# Substitutions in a nanobody modelled against a DUF768 protein

The starting design is a 124-residue nanobody (VHH) directed at a DUF768 domain-containing protein from Alphaproteobacteria. Structures and the effects of each substitution are computed by structure prediction, and none is measured.

Target: MDVHTTKFITDWTTEHAPPGAVRDRRVEASRLAARLLNHGATKGLEREDIEEAIGADLEFYMFQAISKAMKQHNGMSDRALRDTPRLRGTLHLSI

Starting design: QVQLVESGGGLVQAGDSLRVSCAGSGFTFSDYRMGWFRQAPGKEREFVASISFTGSTDYADSVRGRFTISRDNAESMMYLQMNSLKPEDTAVYYCAARDQQRGGIRSGRGDIYWGQGTQVTVSS

This is the structural model for those sequences.
Amino acid sequence: MDVHTTKFITDWTTEHAPPGAVRDRRVEASRLAARLLNHGATKGLEREDIEEAIGADLEFYMFQAISKAMKQHNGMSDRALRDTPRLRGTLHLSI
Amino acid sequence: QVQLVESGGGLVQAGDSLRVSCAGSGFTFSDYRMGWFRQAPGKEREFVASISFTGSTDYADSVRGRFTISRDNAESMMYLQMNSLKPEDTAVYYCAARDQQRGGIRSGRGDIYWGQGTQVTVSS
Repeated sequence: MDVHTTKFITDWTTEHAPPGAVRDRRVEASRLAARLLNHGATKGLEREDIEEAIGADLEFYMFQAISKAMKQHNGMSDRALRDTPRLRGTLHLSI
Repeated sequence: QVQLVESGGGLVQAGDSLRVSCAGSGFTFSDYRMGWFRQAPGKEREFVASISFTGSTDYADSVRGRFTISRDNAESMMYLQMNSLKPEDTAVYYCAARDQQRGGIRSGRGDIYWGQGTQVTVSS
């Protein structure tokens, strides 16, 4: 996938991910993914194009982006990170 | 070793309903996007539906409104409820699983785990 598509997705996500605590990161990840898909459609991007550019499932990508934003906002506790599905031996969020 | 086993296929008449199931083992079921694909004789395998780790669903246009995908993470099961079946729904239905860290289930790139398939035949 080209550099412009990847930059579009990362810039959009950074701007629109909630900057603070959310009640349910999974629900917010689904909502954020749907918003990106709607916006990407105006640019001719399908889910497949987006997921190929980010190398991950779109909802998982958004879940990670929300989790990262929460950690940066409040020095998020280890307990909040444990609510993320299958973090043991998987993606470690870099701040 | 990931294993996916489909069941519930059969012969039905047009307009009937049918539910197919997929049992998963050898992985943390709740971490995976699960999906259904189908392949009719002489055609390429095509996407039918998927359900994410959050329960969000995606459907091919040809089945939207007639098919419902669901999952039961506690039992490591995924289901496809197929209503208002048509002869063009005749196919082998495959369960698919993709680790969401590695890509989307529709991309066709990378490792997607597949079941052996279950035959669904819809007669007119």

Numbering is sequential along each chain and follows no antibody scheme. The binder sits across an acidic stretch of the target and the neighbouring helices. In CDR1, binder R33 forms a salt bridge with target D57, close to the like-charged target R47. In CDR2, binder S52, T54 and S56 hydrogen-bond to target E59, while binder F53 lies against target E59, F60 and F63. In CDR3, binder Q100 and Q101 meet target F60, and binder R106 and R109 reach target E48 and E52, respectively.

Substitutions are always in the binder, and each variant is made from, and compared with, the best design so far.

## 1. T54→D

Binder T54 rests against target R26 and hydrogen-bonds to target S30 and E59. The substitution is predicted to be strongly affinity-enhancing and is carried forward.

D54 keeps the contacts with target R26 and S30 but not E59. Binder R33 gains a salt bridge to target E59, binder S52 trades its hydrogen bond to that glutamate for a packing contact, and binder D58 meets target R47. The gain may owe more to this rearrangement than to aspartate itself.

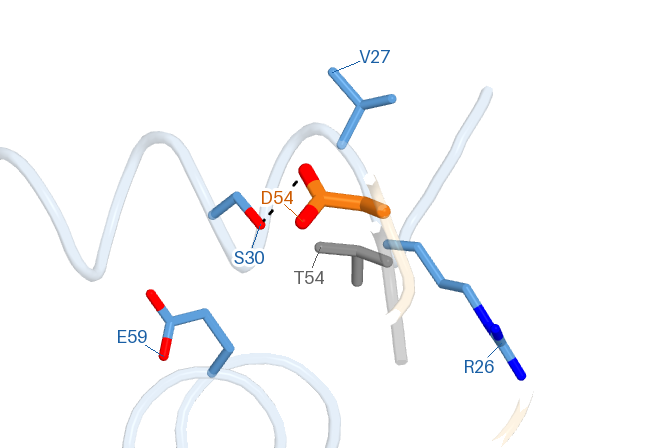
T54→D near target R26, S30 and E59, with the old side chain gray, the new one orange and target residues blue. These views use one predicted model apiece and draw its polar contacts as dashes; only those that persist from model to model count as bonds in the text.

## 2. S56→R and G104→S

Binder S56 hydrogen-bonds to target S30, and binder G104 grazes target E51, A56 and D57. Probably, the pair leaves the binder holding the target far less tightly, by prediction, and it is dropped.

The model finds no reliable placement. Both substitutions enlarge small residues, so crowding is plausible, but their effects cannot be separated here.

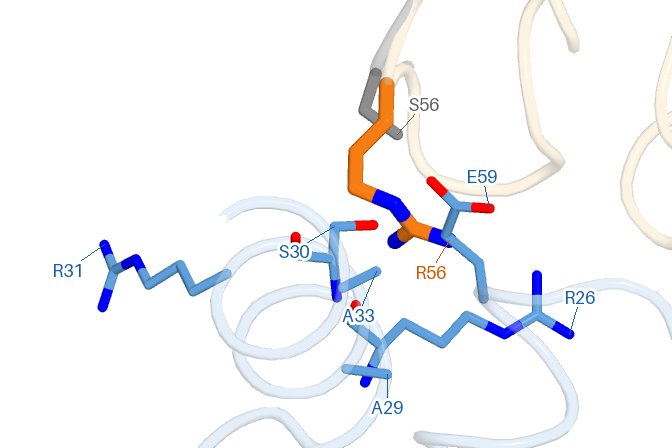
S56→R overlaid on the earlier pose, near target R26, S30 and E59.

## 3. I105→D

Binder I105 only brushes target E51. The predicted outcome is a large loss of affinity, and isoleucine stays.

The binding mode becomes uncertain. A carboxylate may be repelled by this acidic surface, or the isoleucine may help shape CDR3.

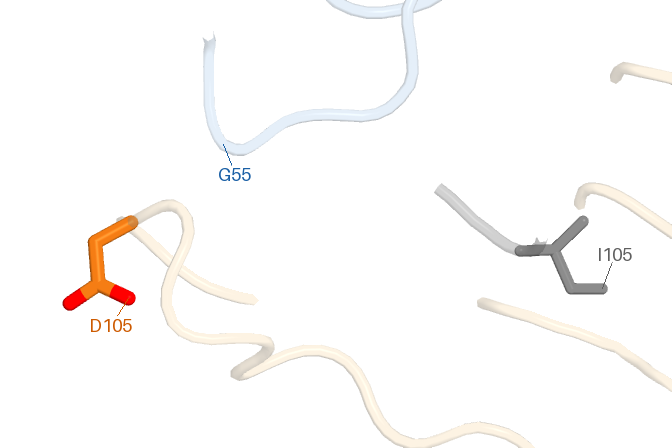
I105→D overlaid on the earlier pose, near target G55.

## 4. D58→P and G104→P

Binder D58 forms a salt bridge with target R47, while binder G104 lightly touches target E51, A56 and D57. With both prolines in the sequence, affinity is expected to be much lower, and neither is kept.

No dependable complex emerges. Proline removes the charge at 58 and restricts the backbone at both sites, and either effect could be responsible.

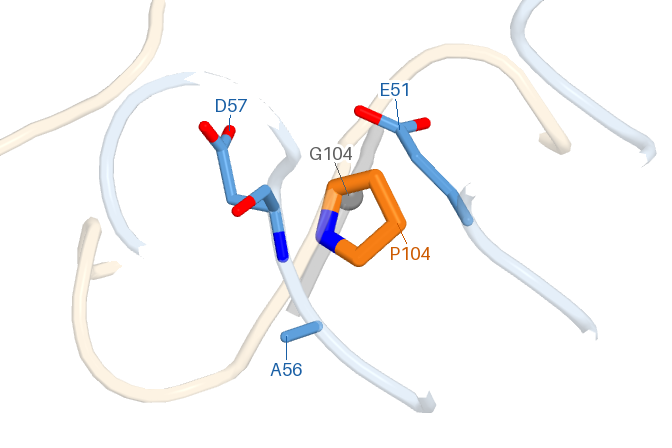
G104→P overlaid on the earlier pose, near target E51, A56 and D57.

## 5. S52→F and F53→L

Binder S52 sits against target E59, and binder F53 contacts target R26, E59, F60 and F63. Predicted affinity falls steeply relative to the best design so far, which stands.

The variant cannot be placed with confidence. A ring at 52 may crowd the target glutamate, while leucine at 53 offers less surface to the target phenylalanines.

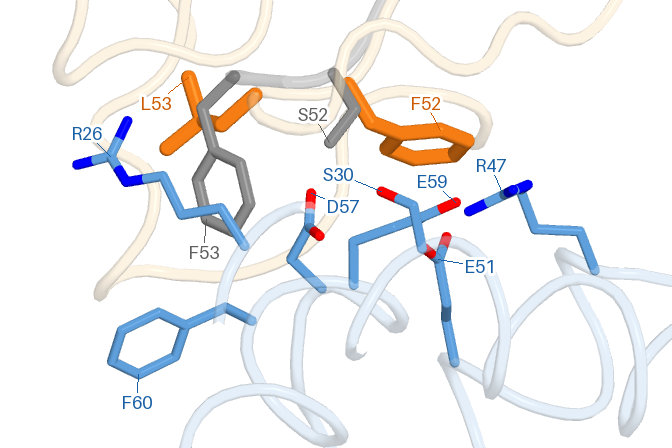
S52→F and F53→L overlaid on the earlier pose, near target R26, D57, E59 and F60.

## 6. R33→H and Q101→V

Binder R33 forms salt bridges with target D57 and E59, and binder Q101 leans on target F60. The pair is flagged as probably binding far more loosely and is discarded.

Its position on the target is unresolved. Histidine is shorter than arginine and mostly neutral, so loss of the salt bridges is a likely cause, although valine may contribute.

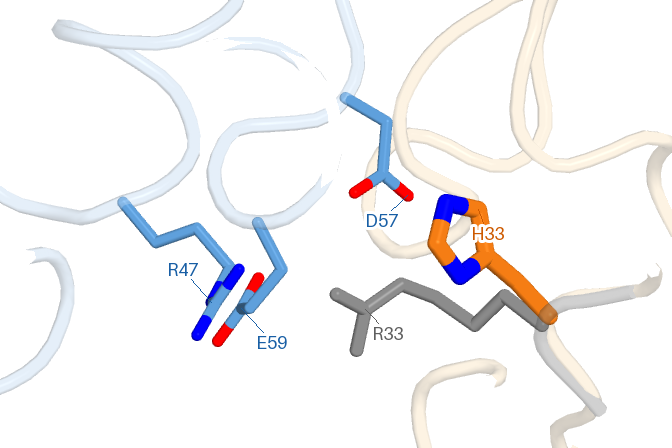
R33→H overlaid on the earlier pose, near target R47, D57 and E59.

## 7. S52→M and F53→G

Binder S52 adjoins target E59, and binder F53 covers target R26, E59, F60 and F63. The combination is predicted to be strongly affinity-reducing and is not retained.

The prediction settles on no clear arrangement. Glycine removes the aromatic contact entirely, and methionine may be too long for position 52.

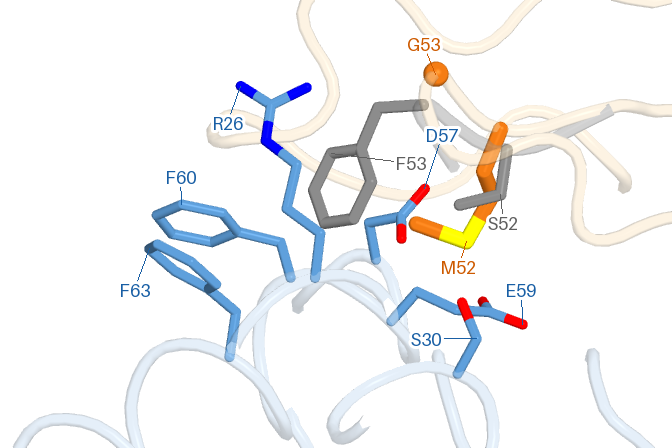
S52→M and F53→G overlaid on the earlier pose, near target E59, F60 and F63.

## 8. R102→S

Binder R102 has no persistent contact with the target. Serine probably leaves the binder attached much less tightly, according to the model, so arginine remains.

No reliable complex is found, which the contacts do not explain. The arginine might support the loop or supply positive charge near an acidic surface.

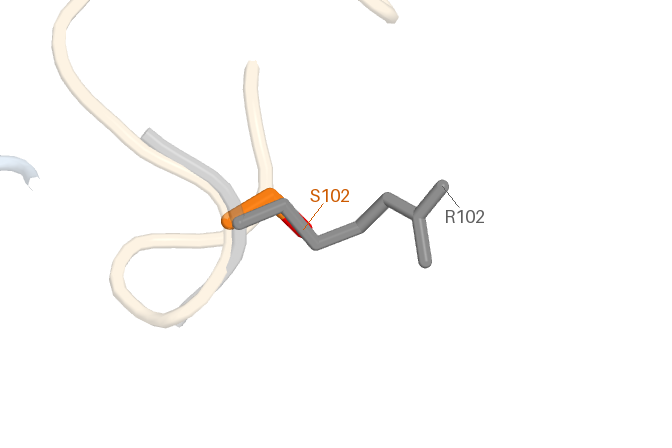
R102→S overlaid on the earlier pose, with no target residue close enough to be drawn.

## 9. F53→L and D58→N

Binder F53 lies against target R26, E59, F60 and F63, and binder D58 pairs with target R47. The predicted outcome is a large loss of affinity, and both substitutions are set aside.

The placement is again uncertain. An aromatic ring and a charge are removed together, so neither can be singled out.

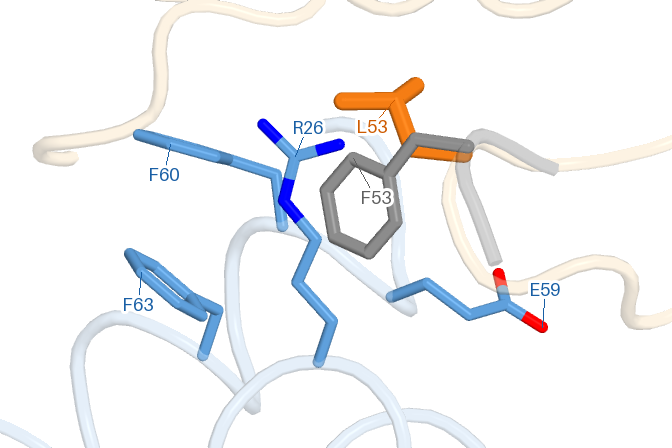
F53→L overlaid on the earlier pose, near target R26, E59, F60 and F63.

## 10. Q100→N and Q101→A

Binder Q100 contacts target D57 and F60, and binder Q101 also touches target F60. Once both substitutions are present, affinity is expected to be higher, and this variant becomes the best design so far.

Both new residues still meet target F60. N100 makes a backbone-to-backbone hydrogen bond with target D57, and binder G103 gains one with target G55. Shorter side chains may let CDR3 settle against the target loop, though the credit belongs to the pair.

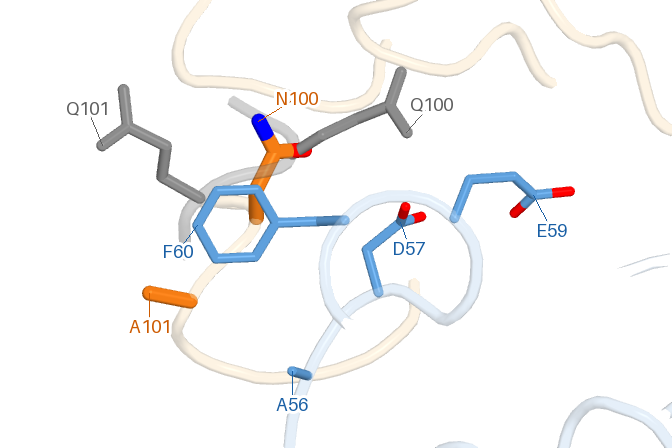
Q100→N and Q101→A near target A56, D57, E59 and F60.

## 11. S52→R and G104→R

Binder S52 touches target E59, and binder G104 skims target E51, A56 and D57. Computed affinity falls sharply, and the variant is abandoned.

The model gives no trustworthy placement. Arginine complements the nearby acids in charge but may be too large for either site.

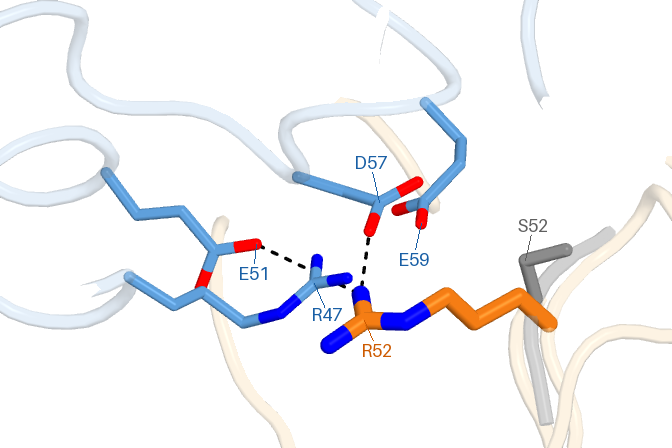
S52→R near target R47, E51, D57 and E59.

## 12. G104→S

Binder G104, in marginal contact with target E51, A56 and D57, now changes alone. The variant is flagged as probably much looser in binding, so glycine stays.

S104 touches and hydrogen-bonds to target E51, but the backbone bond between binder G103 and target G55 disappears. The loop may need a conformation that only glycine adopts easily, which would also fit the proline and arginine variants.

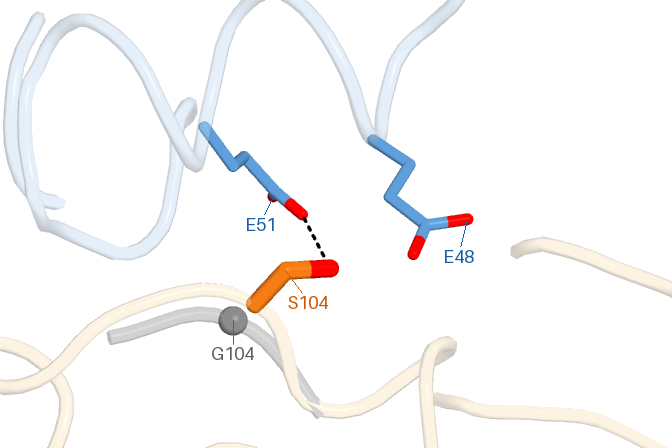
G104→S near target E48 and E51, with the old binder overlaid on the new pose.

## 13. D54→T and S56→A

Binder D54 rests against target R26, binder S56 touches target E59, and both hydrogen-bond to target S30. The pair is predicted to be affinity-enhancing and is carried forward.

The restored T54 keeps the contacts with target R26 and S30. A56 still touches target E59 but gives up the hydrogen bond, and binder F53 loses contact with that glutamate. Aspartate at 54 is evidently dispensable in this background. The contacts do not explain the gain, and neither substitution is isolated.

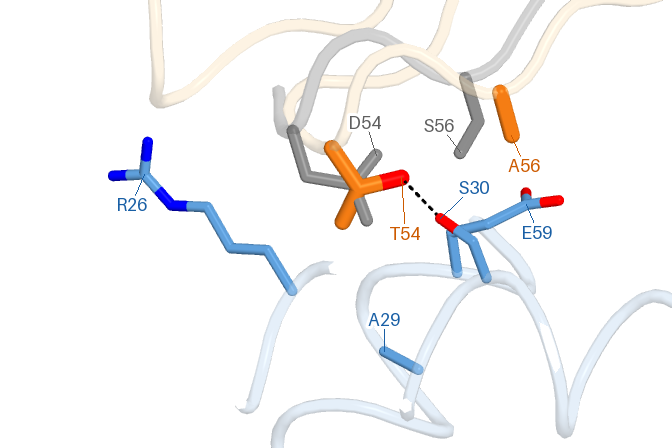
D54→T and S56→A near target R26, A29, S30 and E59.

## 14. F53→L

Binder F53 nestles against target F60 and F63. Leucine probably leaves the binder gripping the target far less tightly in the model, and it is rejected.

No well-defined complex remains. This isolated substitution suggests that the target's aromatic patch needs a broad ring, consistent with the earlier leucine and glycine variants.

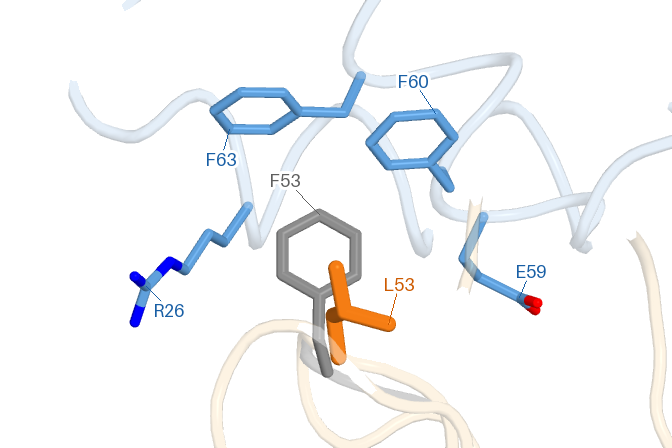
F53→L overlaid on the earlier pose, near target E59, F60 and F63.

## 15. T54→W and G104→R

Binder T54 contacts target R26 and hydrogen-bonds to target S30, while binder G104 grazes target E51, A56 and D57. The predicted outcome is a large loss of affinity, and the pair is dropped.

The binding mode is unclear. Tryptophan may crowd the target helix, but replacing G104 could account for the result by itself.

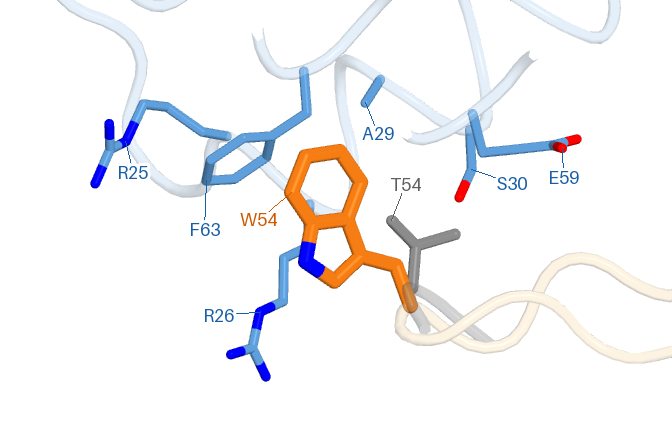
T54→W overlaid on the earlier pose, near target R26, A29, S30 and E59.

## 16. N100→W

Binder N100 touches target F60 and shares a backbone hydrogen bond with target D57. With tryptophan in place, affinity is expected to be much lower, so asparagine is retained.

W100 preserves both interactions and also presses against target D57. Binder F53 regains contact with target E59, while binder R33 loses its packing contact with target D57. The bulky ring may disturb the fit around that aspartate.

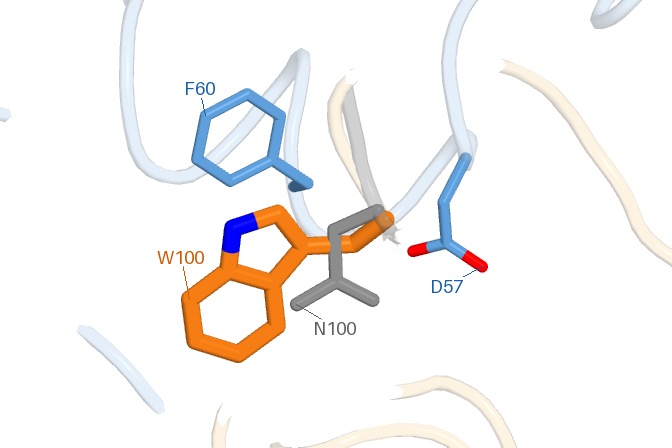
N100→W near target D57 and F60.

## 17. N100→Y

Binder N100, beside target F60 and backbone-bonded to target D57, is replaced by another aromatic residue. Predicted affinity falls far below that of the best design so far, which stands.

Y100 keeps the backbone bond and lies against target D57 and F60. Binder F53 adds a backbone hydrogen bond to target R26 and a contact with target E59. These additions do not explain the decline, but the tyrosine and tryptophan results suggest a preference for a compact side chain.

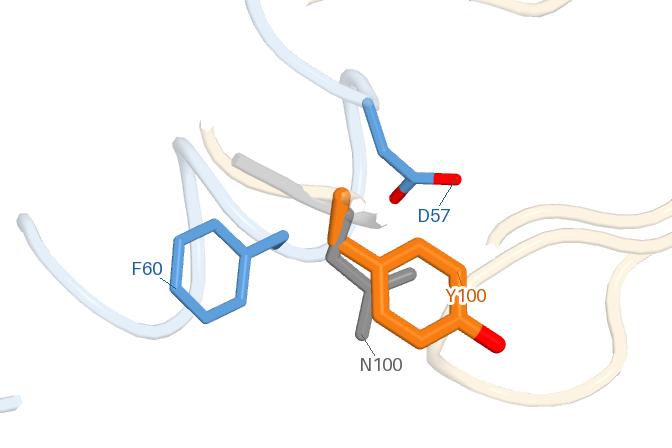
N100→Y near target D57 and F60.

## 18. R33→N

Binder R33 bridges target D57 and E59, despite the nearby positive charge of target R47. The variant is flagged as probably binding far more loosely and is not kept.

It has no convincing placement. Asparagine lacks both reach and charge, so this isolated change points to the importance of the salt bridges.

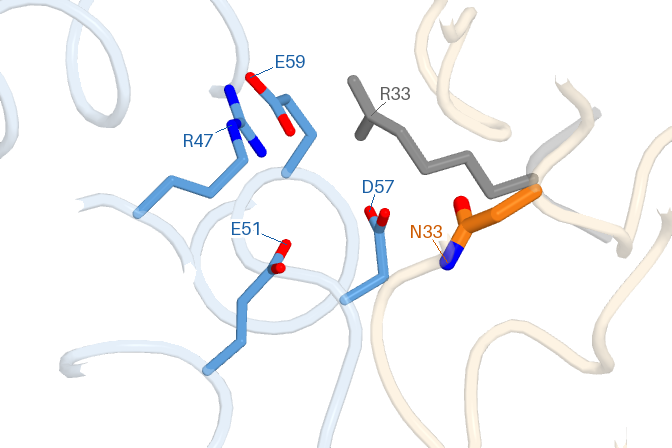
R33→N overlaid on the earlier pose, near target R47, D57 and E59.

## 19. R33→T and G103→S

Binder R33 pairs with target D57 and E59, and binder G103 lies lightly along target G55, A56 and D57. The combination is predicted to be strongly affinity-reducing and is discarded.

T33 hydrogen-bonds to target D57, and binder S103 and R102 form backbone bonds with target G55 and D57, respectively. Binder T54 meets target E59 and binder D58 meets target R47, while binder R106 loses its packing against target E48. The new contacts probably cannot replace the arginine's salt bridges, although serine may share responsibility.

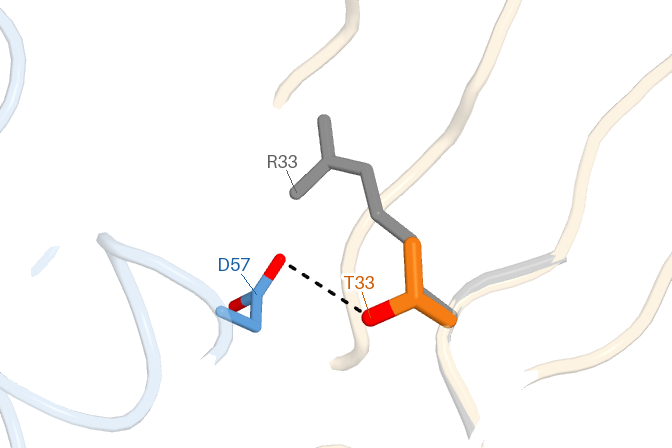
R33→T near target D57, with the old binder overlaid on the new pose.

## The final design

Variant 13 is the best overall. It differs from the start by S56→A, Q100→N and Q101→A, with position 54 back to threonine. Its interface is modelled with confidence, and its predicted binding is far stronger than that of the starting design.

Final design: QVQLVESGGGLVQAGDSLRVSCAGSGFTFSDYRMGWFRQAPGKEREFVASISFTGATDYADSVRGRFTISRDNAESMMYLQMNSLKPEDTAVYYCAARDNARGGIRSGRGDIYWGQGTQVTVSS

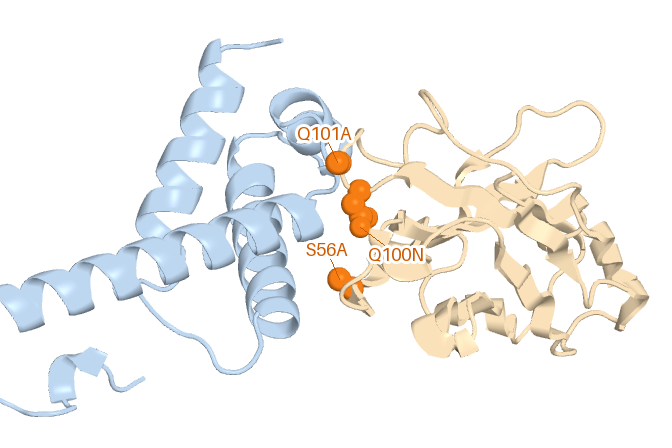
The final complex, with the target pale blue, the binder pale orange and side chains that differ from the start as orange spheres.

## What the target wants from a binder

The predictions favor arginine at binder position 33 to pair with target D57 and E59, and phenylalanine at 53 to cover target F60 and F63. Binder D58 and R106 add salt bridges to target R47 and E48, though neither is tested alone.

Around these anchors, the predictions favor compact binder residues: serine at 52 and alanine at 56 beside target E59, threonine or aspartate at 54 to hydrogen-bond with target S30, and asparagine at 100 with alanine at 101 against target F60. Binder R102, G104 and I105 are best preserved despite having little or no direct contact.

The changes to avoid, on these predictions, are neutralizing binder position 33, removing the ring at 53, adding a ring at 100, replacing the glycine at 104 and placing an acid at 105. Bulky residues at 52, 54 and 56 also fare poorly, but are tested only alongside other substitutions.